# Nanobody mutations against a Paenibacillus ATPase

Target, an ATPase from Paenibacillus: MTKQEIVNRLLSLPKEIAVAEESLLQASMQLVSAKEVLQQKEDDLLLGNKIDGKNAEIRAAQMRQNTVSEREILTDNELNLRNEAARLGKCRDELRALQAVSSLLKGDVA

Starting nanobody, numbered sequentially along the chain: QVQLQESGGGLVQAGGSLRLSCTASGRTYRINASGWFRQAPGKDREFVAAINWSGGFIDNAGSVKGRFTISRDNAKNTVYLQMNSLKPEDTAVYYCAAAKFFTRRALEGYDYWGQGTQVTVSS

Predicted structure:
């Protein structure tokens, strides 16, 4: 990586970090919404007497069967949030590394 | 209200390549996931690939992994499917889909659908 490539990357990284932070917030909001949708579905099933199994184990199985789609979306959004957090972390780690490299090269600027 | 329009389908020889495009219009800020599905004659619609809003999360069906690449250009509100090393078994109508909440493979998670574009791979 040349000095010019380091400079160009350092100039671009703050904007990329801001975009990654916005994407992480968006993923967090999507996860909250997915949790709310699942909770609403569970409440509707219970209030509508759709969960009527003879014991708790059977009722849990009924709940799982009736919420497959909502739980898949929730799980996908949990994974999406993790991936966006990892992306942001990678950008921040890169910035710190290039700042450290720039400090080592400071003698070239004098 | 989101409308999706596919393009780029057609006839291609086995081993060839095609690039499908899906352009979104309307309230595109509501899209948090995009995907491609396909349906061969006499078969159920099946998952091909999905991508999240930022492009940071990509999922591909095993049958197309390494051959197909999903990507996006948010400035153009467009999602692409680059299809390489095409096989006759890839022949299908390809559908673009979009979702308000991030989702991967489940058809039920996608809120908006295009009309489809035919891809035919001859031997």
């Amino acid at each position: 990586m040349t000095k010019q490539e380091i400079v160009n990357r350092l100039l671009s990284l703050p904007k990329e970090i801001a975009v990654a932070e916005e994407s992480l917030l968006q993923a967090s909001m999507q996860l909250v919404s997915a949790k709310e949708v699942l909770q609403q579905k569970e409440d509707d099933l219970l209030l509508g007497n759709k969960i009527d199994g003879k014991n708790a184990e059977i009722r849990a199985a009924q709940m799982r069967q009736n919420t497959v789609s909502e739980r898949e979306i929730l799980t996908d959004n949990e994974l999406n949030l993790r991936n966006e957090a990892a992306r942001l972390g990678k950008c921040r780690d890169e910035l710190r590394a290039l700042q450290a490299v720039s400090s080592l090269l400071k003698g070239d600027v004098a | 209200q989101v409308q999706l329009q596919e393009s780029g389908g057609g006839l291609v020889q086995a081993g060839g390549s095609l690039r499908l495009s899906c352009t979104a219009s309307g309230r595109t800020y509501r899209i948090n996931a995009s995907g491609w599905f396909r349906q061969a004659p006499g078969k159920d619609r099946e998952f091909v690939a999905a991508i999240n809003w930022s492009g940071g999360f990509i999922d591909n069906a095993g049958s197309v992994k390494g051959r197909f690449t999903i990507s996006r250009d948010n400035a153009k509100n467009t999602v692409y499917l680059q299809m390489n090393s095409l096989k006759p078994e890839d022949t299908a109508v390809y559908y673009c889909a979009a979702a308000k909440f991030f989702t991967r493979r489940a058809l039920e998670g996608y809120d908006y659908w295009g009309q489809g574009t035919q891809v035919t791979v001859s031997s």

All structures and binding outcomes here are computed predictions, not laboratory measurements.

## F57→Q

Problem: What does F57→Q, in the binder's CDR2, do to the starting design?

Solution: Predicted affinity falls sharply, and the starting design remains the parent. F57 rests against target L79 and N83, whereas the mutant cannot be placed reliably on the target. Polar glutamine is probably a poor substitute for a ring covering a leucine.

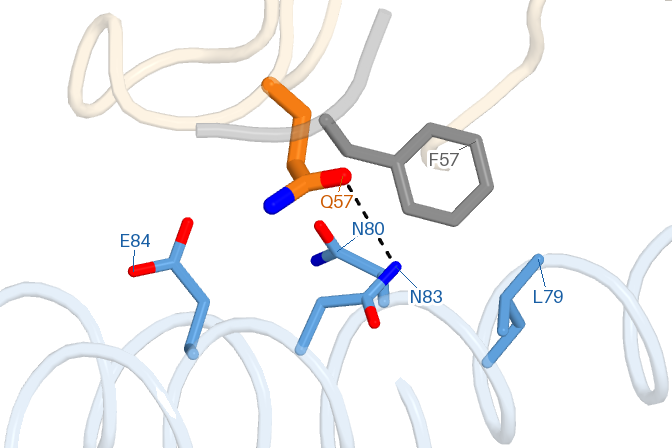
F57→Q near target L79, N80, N83 and E84, with the old side chain gray, the new one orange and target residues blue. In every panel, a dashed line is a polar contact in that particular model; the discussion ignores those that don't recur across predictions.

## F101→A/R104→H

Problem: How does the binder fare with F101→A/R104→H in CDR3?

Solution: It scores far below the parent, which is kept. F101 lies against target S33, while R104 holds target D76 through a salt bridge, packing and a backbone hydrogen bond. The mutant's pose is uncertain. Alanine removes bulk and histidine is shorter and mostly uncharged, so either could be responsible.

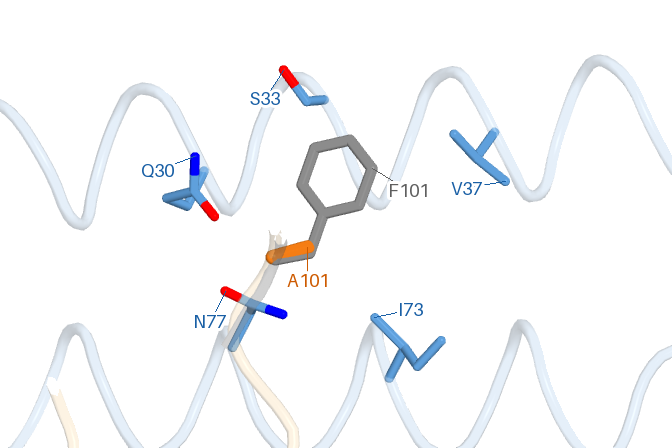
F101→A, laid onto the parent's pose, near target Q30, S33, V37, I73 and N77.

## F57→I/I58→T

Problem: What follows from F57→I/I58→T, at adjacent CDR2 positions?

Solution: Predicted binding is much weaker, with no dependable pose, so the parent stays. Binder I58 has no consistent target contact, which casts suspicion on the loss of F57 from target L79 and N83. Branched isoleucine may not replace a flat ring, although threonine could also disturb the loop.

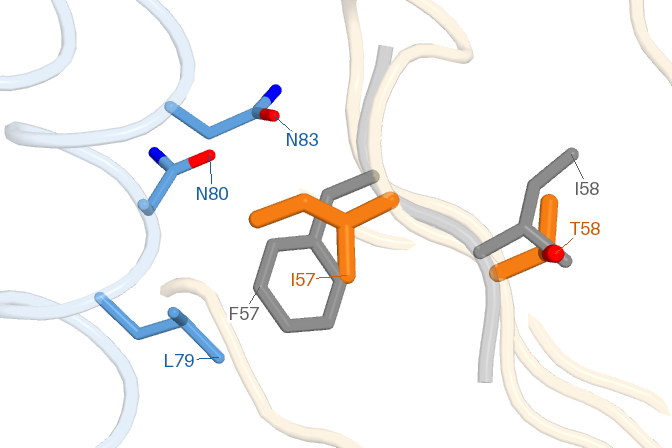
F57→I/I58→T near target L79, N80 and N83.

## S54→W

Problem: What is the effect of S54→W in the binder's CDR2?

Solution: The mutation is predicted to be strongly deleterious and is dropped. S54 hydrogen-bonds to target E84 and R87, and with tryptophan no clear binding arrangement emerges. A small hydroxyl side chain plausibly fits beside these charged residues where a bulky ring cannot.

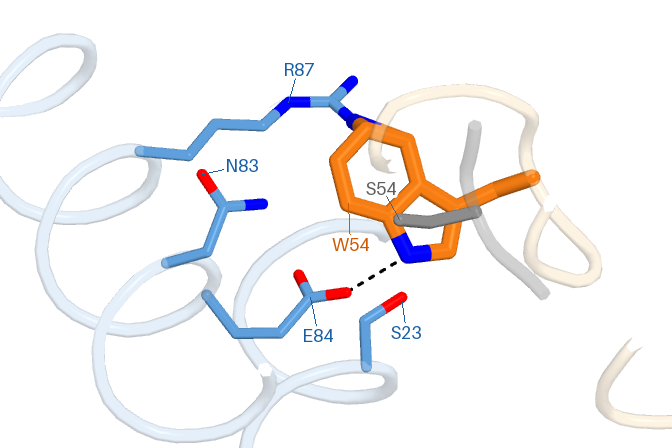
S54→W near target S23, N83, E84 and R87.

## F57→W/F101→G

Problem: How does F57→W/F101→G, spanning CDR2 and CDR3, compare with the parent?

Solution: Predicted affinity is far lower, and the parent stands. The original rings meet target L79 and N83 (from F57) and S33 (from F101), but the mutant's placement is unresolved. Tryptophan may be too large, or glycine may leave a gap and loosen CDR3.

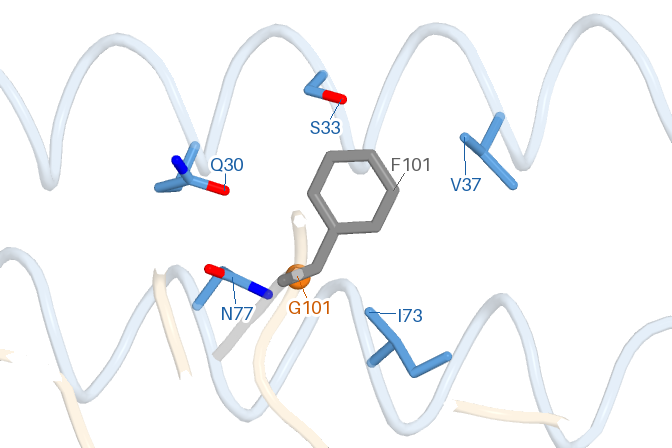
F101→G near target Q30, S33, V37, I73 and N77.

## S54→Y/G56→E

Problem: What happens with S54→Y/G56→E in CDR2?

Solution: The mutant scores below the parent and is set aside. S54 bonds to target E84 and R87, G56 only grazes R87, and the mutant has no trustworthy pose. Tyrosine may crowd position 54, as suspected for tryptophan, and the new glutamate could be repelled by target E84.

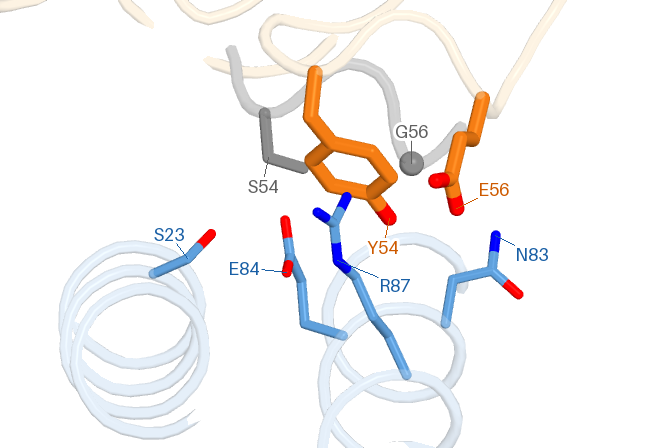
S54→Y/G56→E near target S23, N83, E84 and R87.

## G56→S/F101→L

Problem: Where does G56→S/F101→L, in CDR2 and CDR3, leave the design?

Solution: Predicted affinity rises greatly, and this mutant becomes the parent. Where glycine merely brushed target R87, S56 hydrogen-bonds to N83 and E84. Where phenylalanine met target S33, L101 nestles against Q30, A34 and I73, suggesting that leucine fits this partly nonpolar patch better.

Binder F57 also gains packing on target N80, while binder N32 loses its bond to Q26 and binder W53 its packing on S23. Neither mutation can be credited alone.

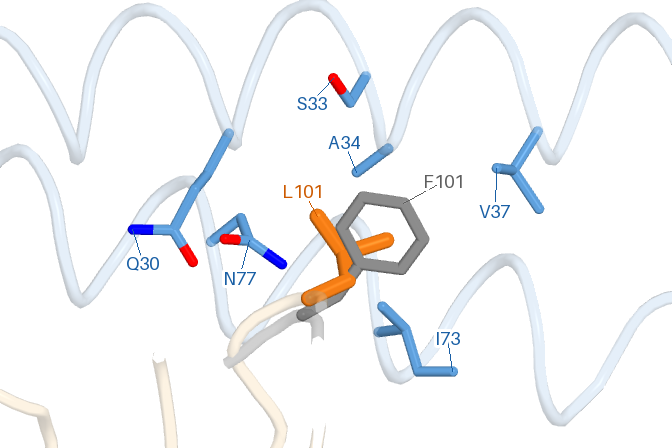
F101→L near target Q30, S33, A34, V37, I73 and N77.

## L101→F/L107→E

Problem: What comes of L101→F/L107→E in CDR3?

Solution: Predicted binding is far weaker, and the parent is retained. The mutant gives up the leucine that meets target Q30, A34 and I73, and its pose is unreliable. This is consistent with a preference for L101, but does not prove it: although binder L107 makes no lasting target contact, a charge there could unsettle the loop.

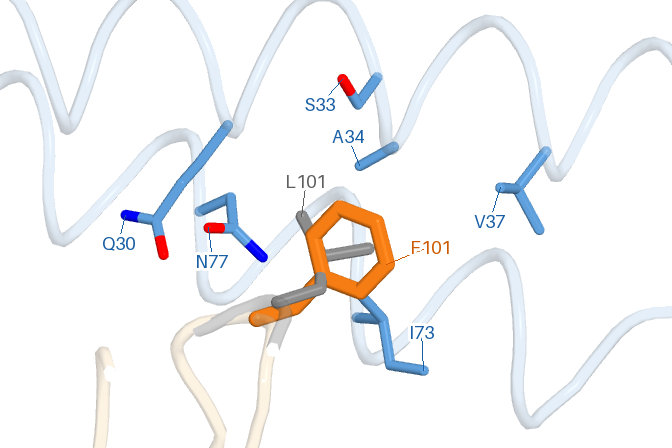
L101→F near target Q30, S33, A34, V37, I73 and N77.

## A106→V

Problem: What does A106→V in the binder's CDR3 change?

Solution: The mutation is predicted to be beneficial and is carried forward. Alanine scarcely reaches target E72 and I73, while valine packs against both and against S69. Its extra methyl groups probably fill space along the helix. Binder T103 also gains a hydrogen bond to target D76, though binder S56 loses its bonding to N83.

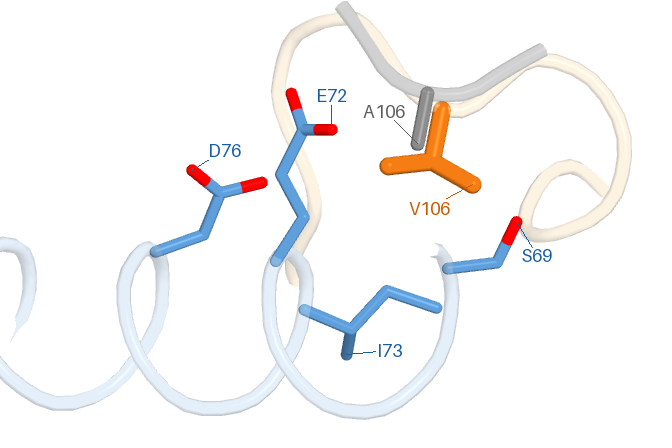
A106→V near target S69, E72, I73 and D76.

## N52→S/F102→L

Problem: How does the parent respond to N52→S in CDR2 together with F102→L in CDR3?

Solution: Predicted affinity is lower, so neither mutation is kept. N52 hydrogen-bonds to target N80 and E84, but the shorter serine makes no regular contact. L102 preserves phenylalanine's backbone bonds to target Q30 and N77 and its packing on D76, N77 and N80.

Position 52 is therefore the likelier cause, though it is not isolated. Elsewhere, binder S56 regains bonding to target N83, while binder N32 and S54 lose bonds to Q30 and R87, respectively.

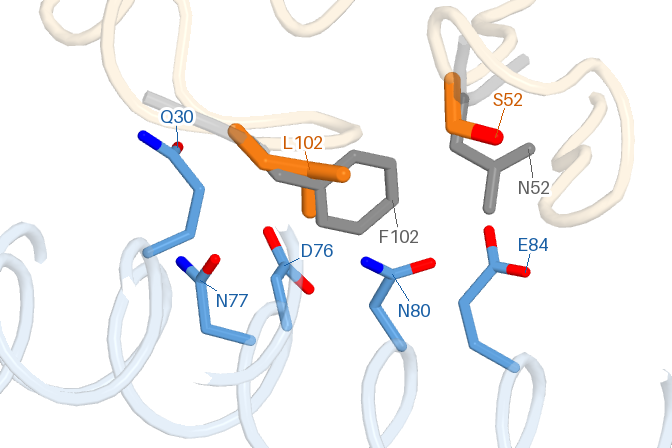
N52→S/F102→L near target Q30, D76, N77, N80 and E84.

## L101→E

Problem: What is the result of L101→E alone in CDR3?

Solution: This mutant scores below the parent, and leucine stays. Leucine's packing on target Q30, A34 and I73 gives way to glancing contact with Q30 and S33, and binder T103 loses its bond to target D76. A carboxylate probably prefers water to the nonpolar surfaces of A34 and I73.

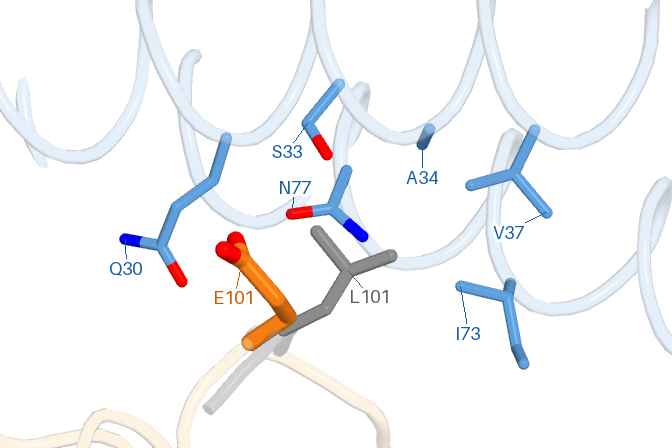
L101→E near target Q30, S33, A34, V37, I73 and N77.

## F102→N

Problem: How does F102→N in CDR3 affect the design?

Solution: Predicted affinity drops steeply, leaving the parent in place. F102 packs on target D76, N77 and N80, with backbone bonds to Q30 and N77. Asparagine only skims I73, D76 and N77, and binder S54 and S56 lose contacts with target R87. Since leucine kept the local contacts, a sizeable nonpolar side chain seems to help seat this backbone, even among polar neighbors.

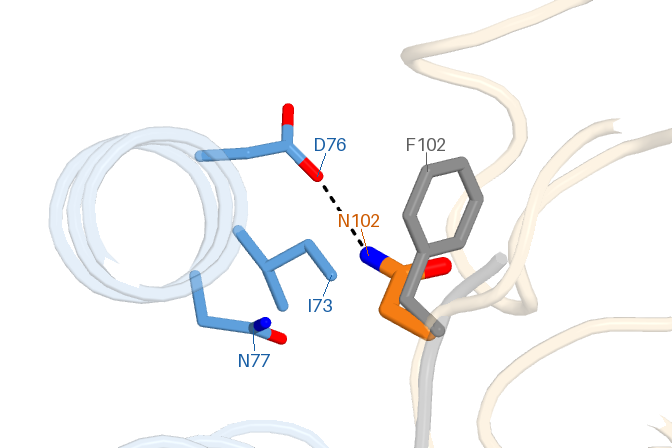
F102→N near target I73, D76 and N77, with the parent laid onto the mutant's pose.

## R105→S/V106→H

Problem: What do the neighboring CDR3 mutations R105→S/V106→H do?

Solution: Together they are predicted to be highly deleterious, and the parent is unchanged. R105 lightly touches target E72 and D76, whereas serine has no stable contact. H106 hydrogen-bonds to target S69 and E72 but lacks valine's packing on E72 and I73. Binder F102 also loses packing on target N77.

The new bonds apparently fail to compensate for lost packing, lost positive charge near acidic residues, or both.

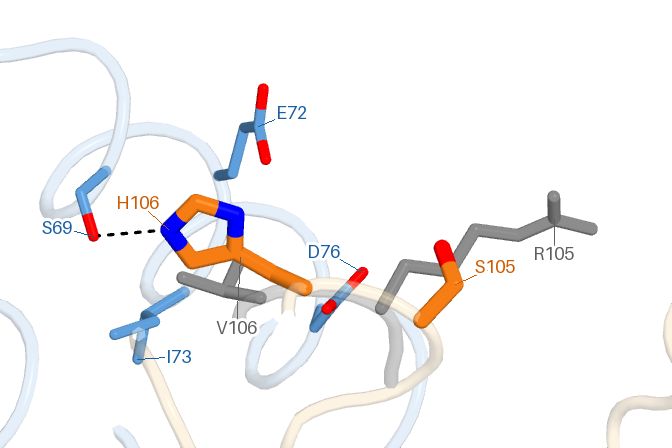
R105→S/V106→H near target S69, E72, I73 and D76.

## S56→Y/K100→Q

Problem: How does S56→Y/K100→Q, in CDR2 and CDR3, compare with the parent?

Solution: Predicted binding is stronger, making this the new parent. Y56 gives up serine's hydrogen bond to target E84 but keeps packing on R87, whose flat, charged end can suit an aromatic ring. K100 hardly meets target Q30, while Q100 bonds to it through the backbone.

Binder W53 gains hydrogen bonds to target S23 and Q26, binder N32 switches its bond from Q30 to Q26, and binder S54 loses its bond to R87. The gain may come from either mutation or from this wider adjustment.

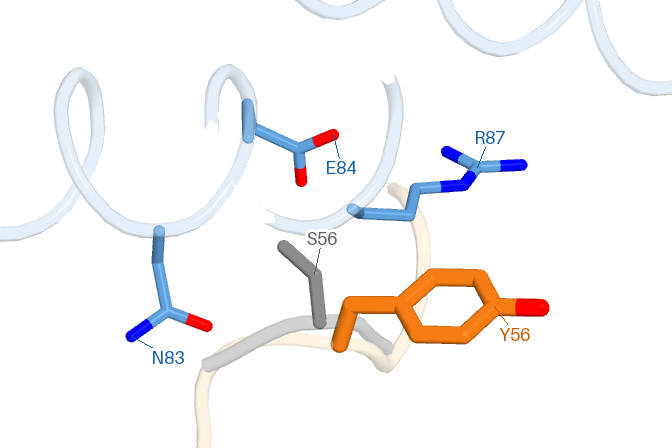
S56→Y near target N83, E84 and R87.

## Y56→R/F102→I

Problem: What follows from Y56→R in CDR2 with F102→I in CDR3?

Solution: The mutant scores well below the parent and is discarded. With no credible pose, neither Y56's packing on target R87 nor F102's hold around target D76, N77 and N80 has a clear replacement. Arginine may repel R87, and isoleucine, which branches closer to the backbone than leucine, may fit poorly at 102.

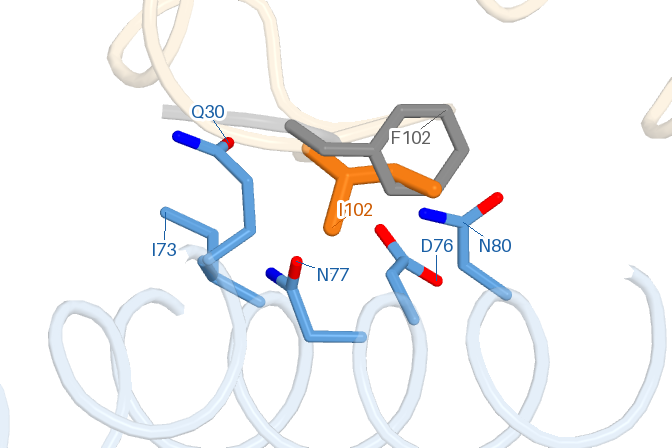
F102→I, laid onto the parent's pose, near target Q30, I73, D76, N77 and N80.

## N32→M

Problem: What does N32→M in the binder's CDR1 do?

Solution: The mutation is predicted to be neutral, and the parent is kept. Asparagine hydrogen-bonds to target Q26 and packs on Q30, while methionine packs on both. Binder W53 loses its bond to target Q26 but gains packing on N80. Added packing seems roughly to balance lost hydrogen bonding.

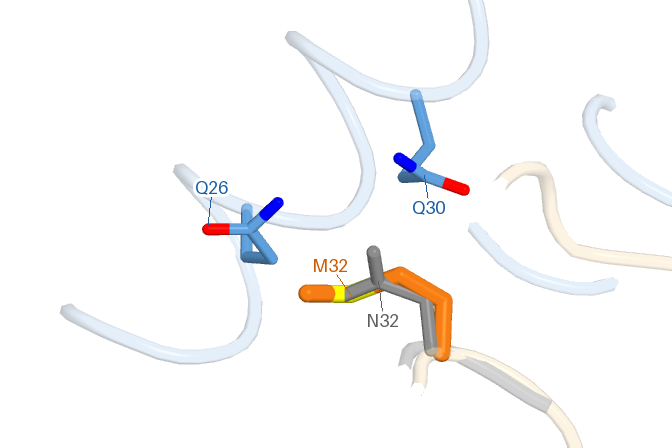
N32→M near target Q26 and Q30.

## The resulting design

The best design carries G56→Y/K100→Q/F101→L/A106→V relative to the start. Its predicted affinity is much higher, and its interface is modelled with confidence.

Final sequence: QVQLQESGGGLVQAGGSLRLSCTASGRTYRINASGWFRQAPGKDREFVAAINWSGYFIDNAGSVKGRFTISRDNAKNTVYLQMNSLKPEDTAVYYCAAAQLFTRRVLEGYDYWGQGTQVTVSS

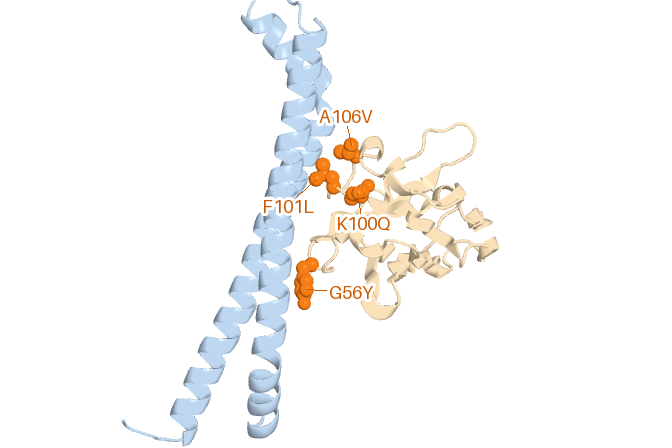
The whole final complex, with the target pale blue, the binder pale orange and side chains that differ from the start as orange spheres.

## What this target wants from a binder

The predictions favor nonpolar CDR3 side chains shaped to fit the target's helices. Binder L101 covers target Q30, S33, A34, V37 and I73, and V106 covers S69, E72 and I73. Binder F102 packs on target D76, N77 and N80 while its backbone bonds to Q30 and N77. Binder T103 and positively charged R104 hold target D76, and the Q100 backbone bonds to target Q30.

In CDR2, the predictions favor compact polar residues at 52 and 54, where N52 bonds to target N80 and E84, and S54 to E84. Aromatic residues accompany them: binder F57 on target L79, N80 and N83, Y56 on R87, and the unmutated W53 along S23 to Q30. In CDR1, position 32 accepts asparagine or methionine.

Single mutations argue against glutamine at binder position 57, tryptophan at 54, glutamate at 101 and asparagine at 102. Paired mutations suggest, less firmly, avoiding shortening N52 or L101, removing the arginines at 104 and 105, or placing a charge at 56. Overall, the predictions favor adding well-fitted packing while preserving the polar anchors on target D76 and E84.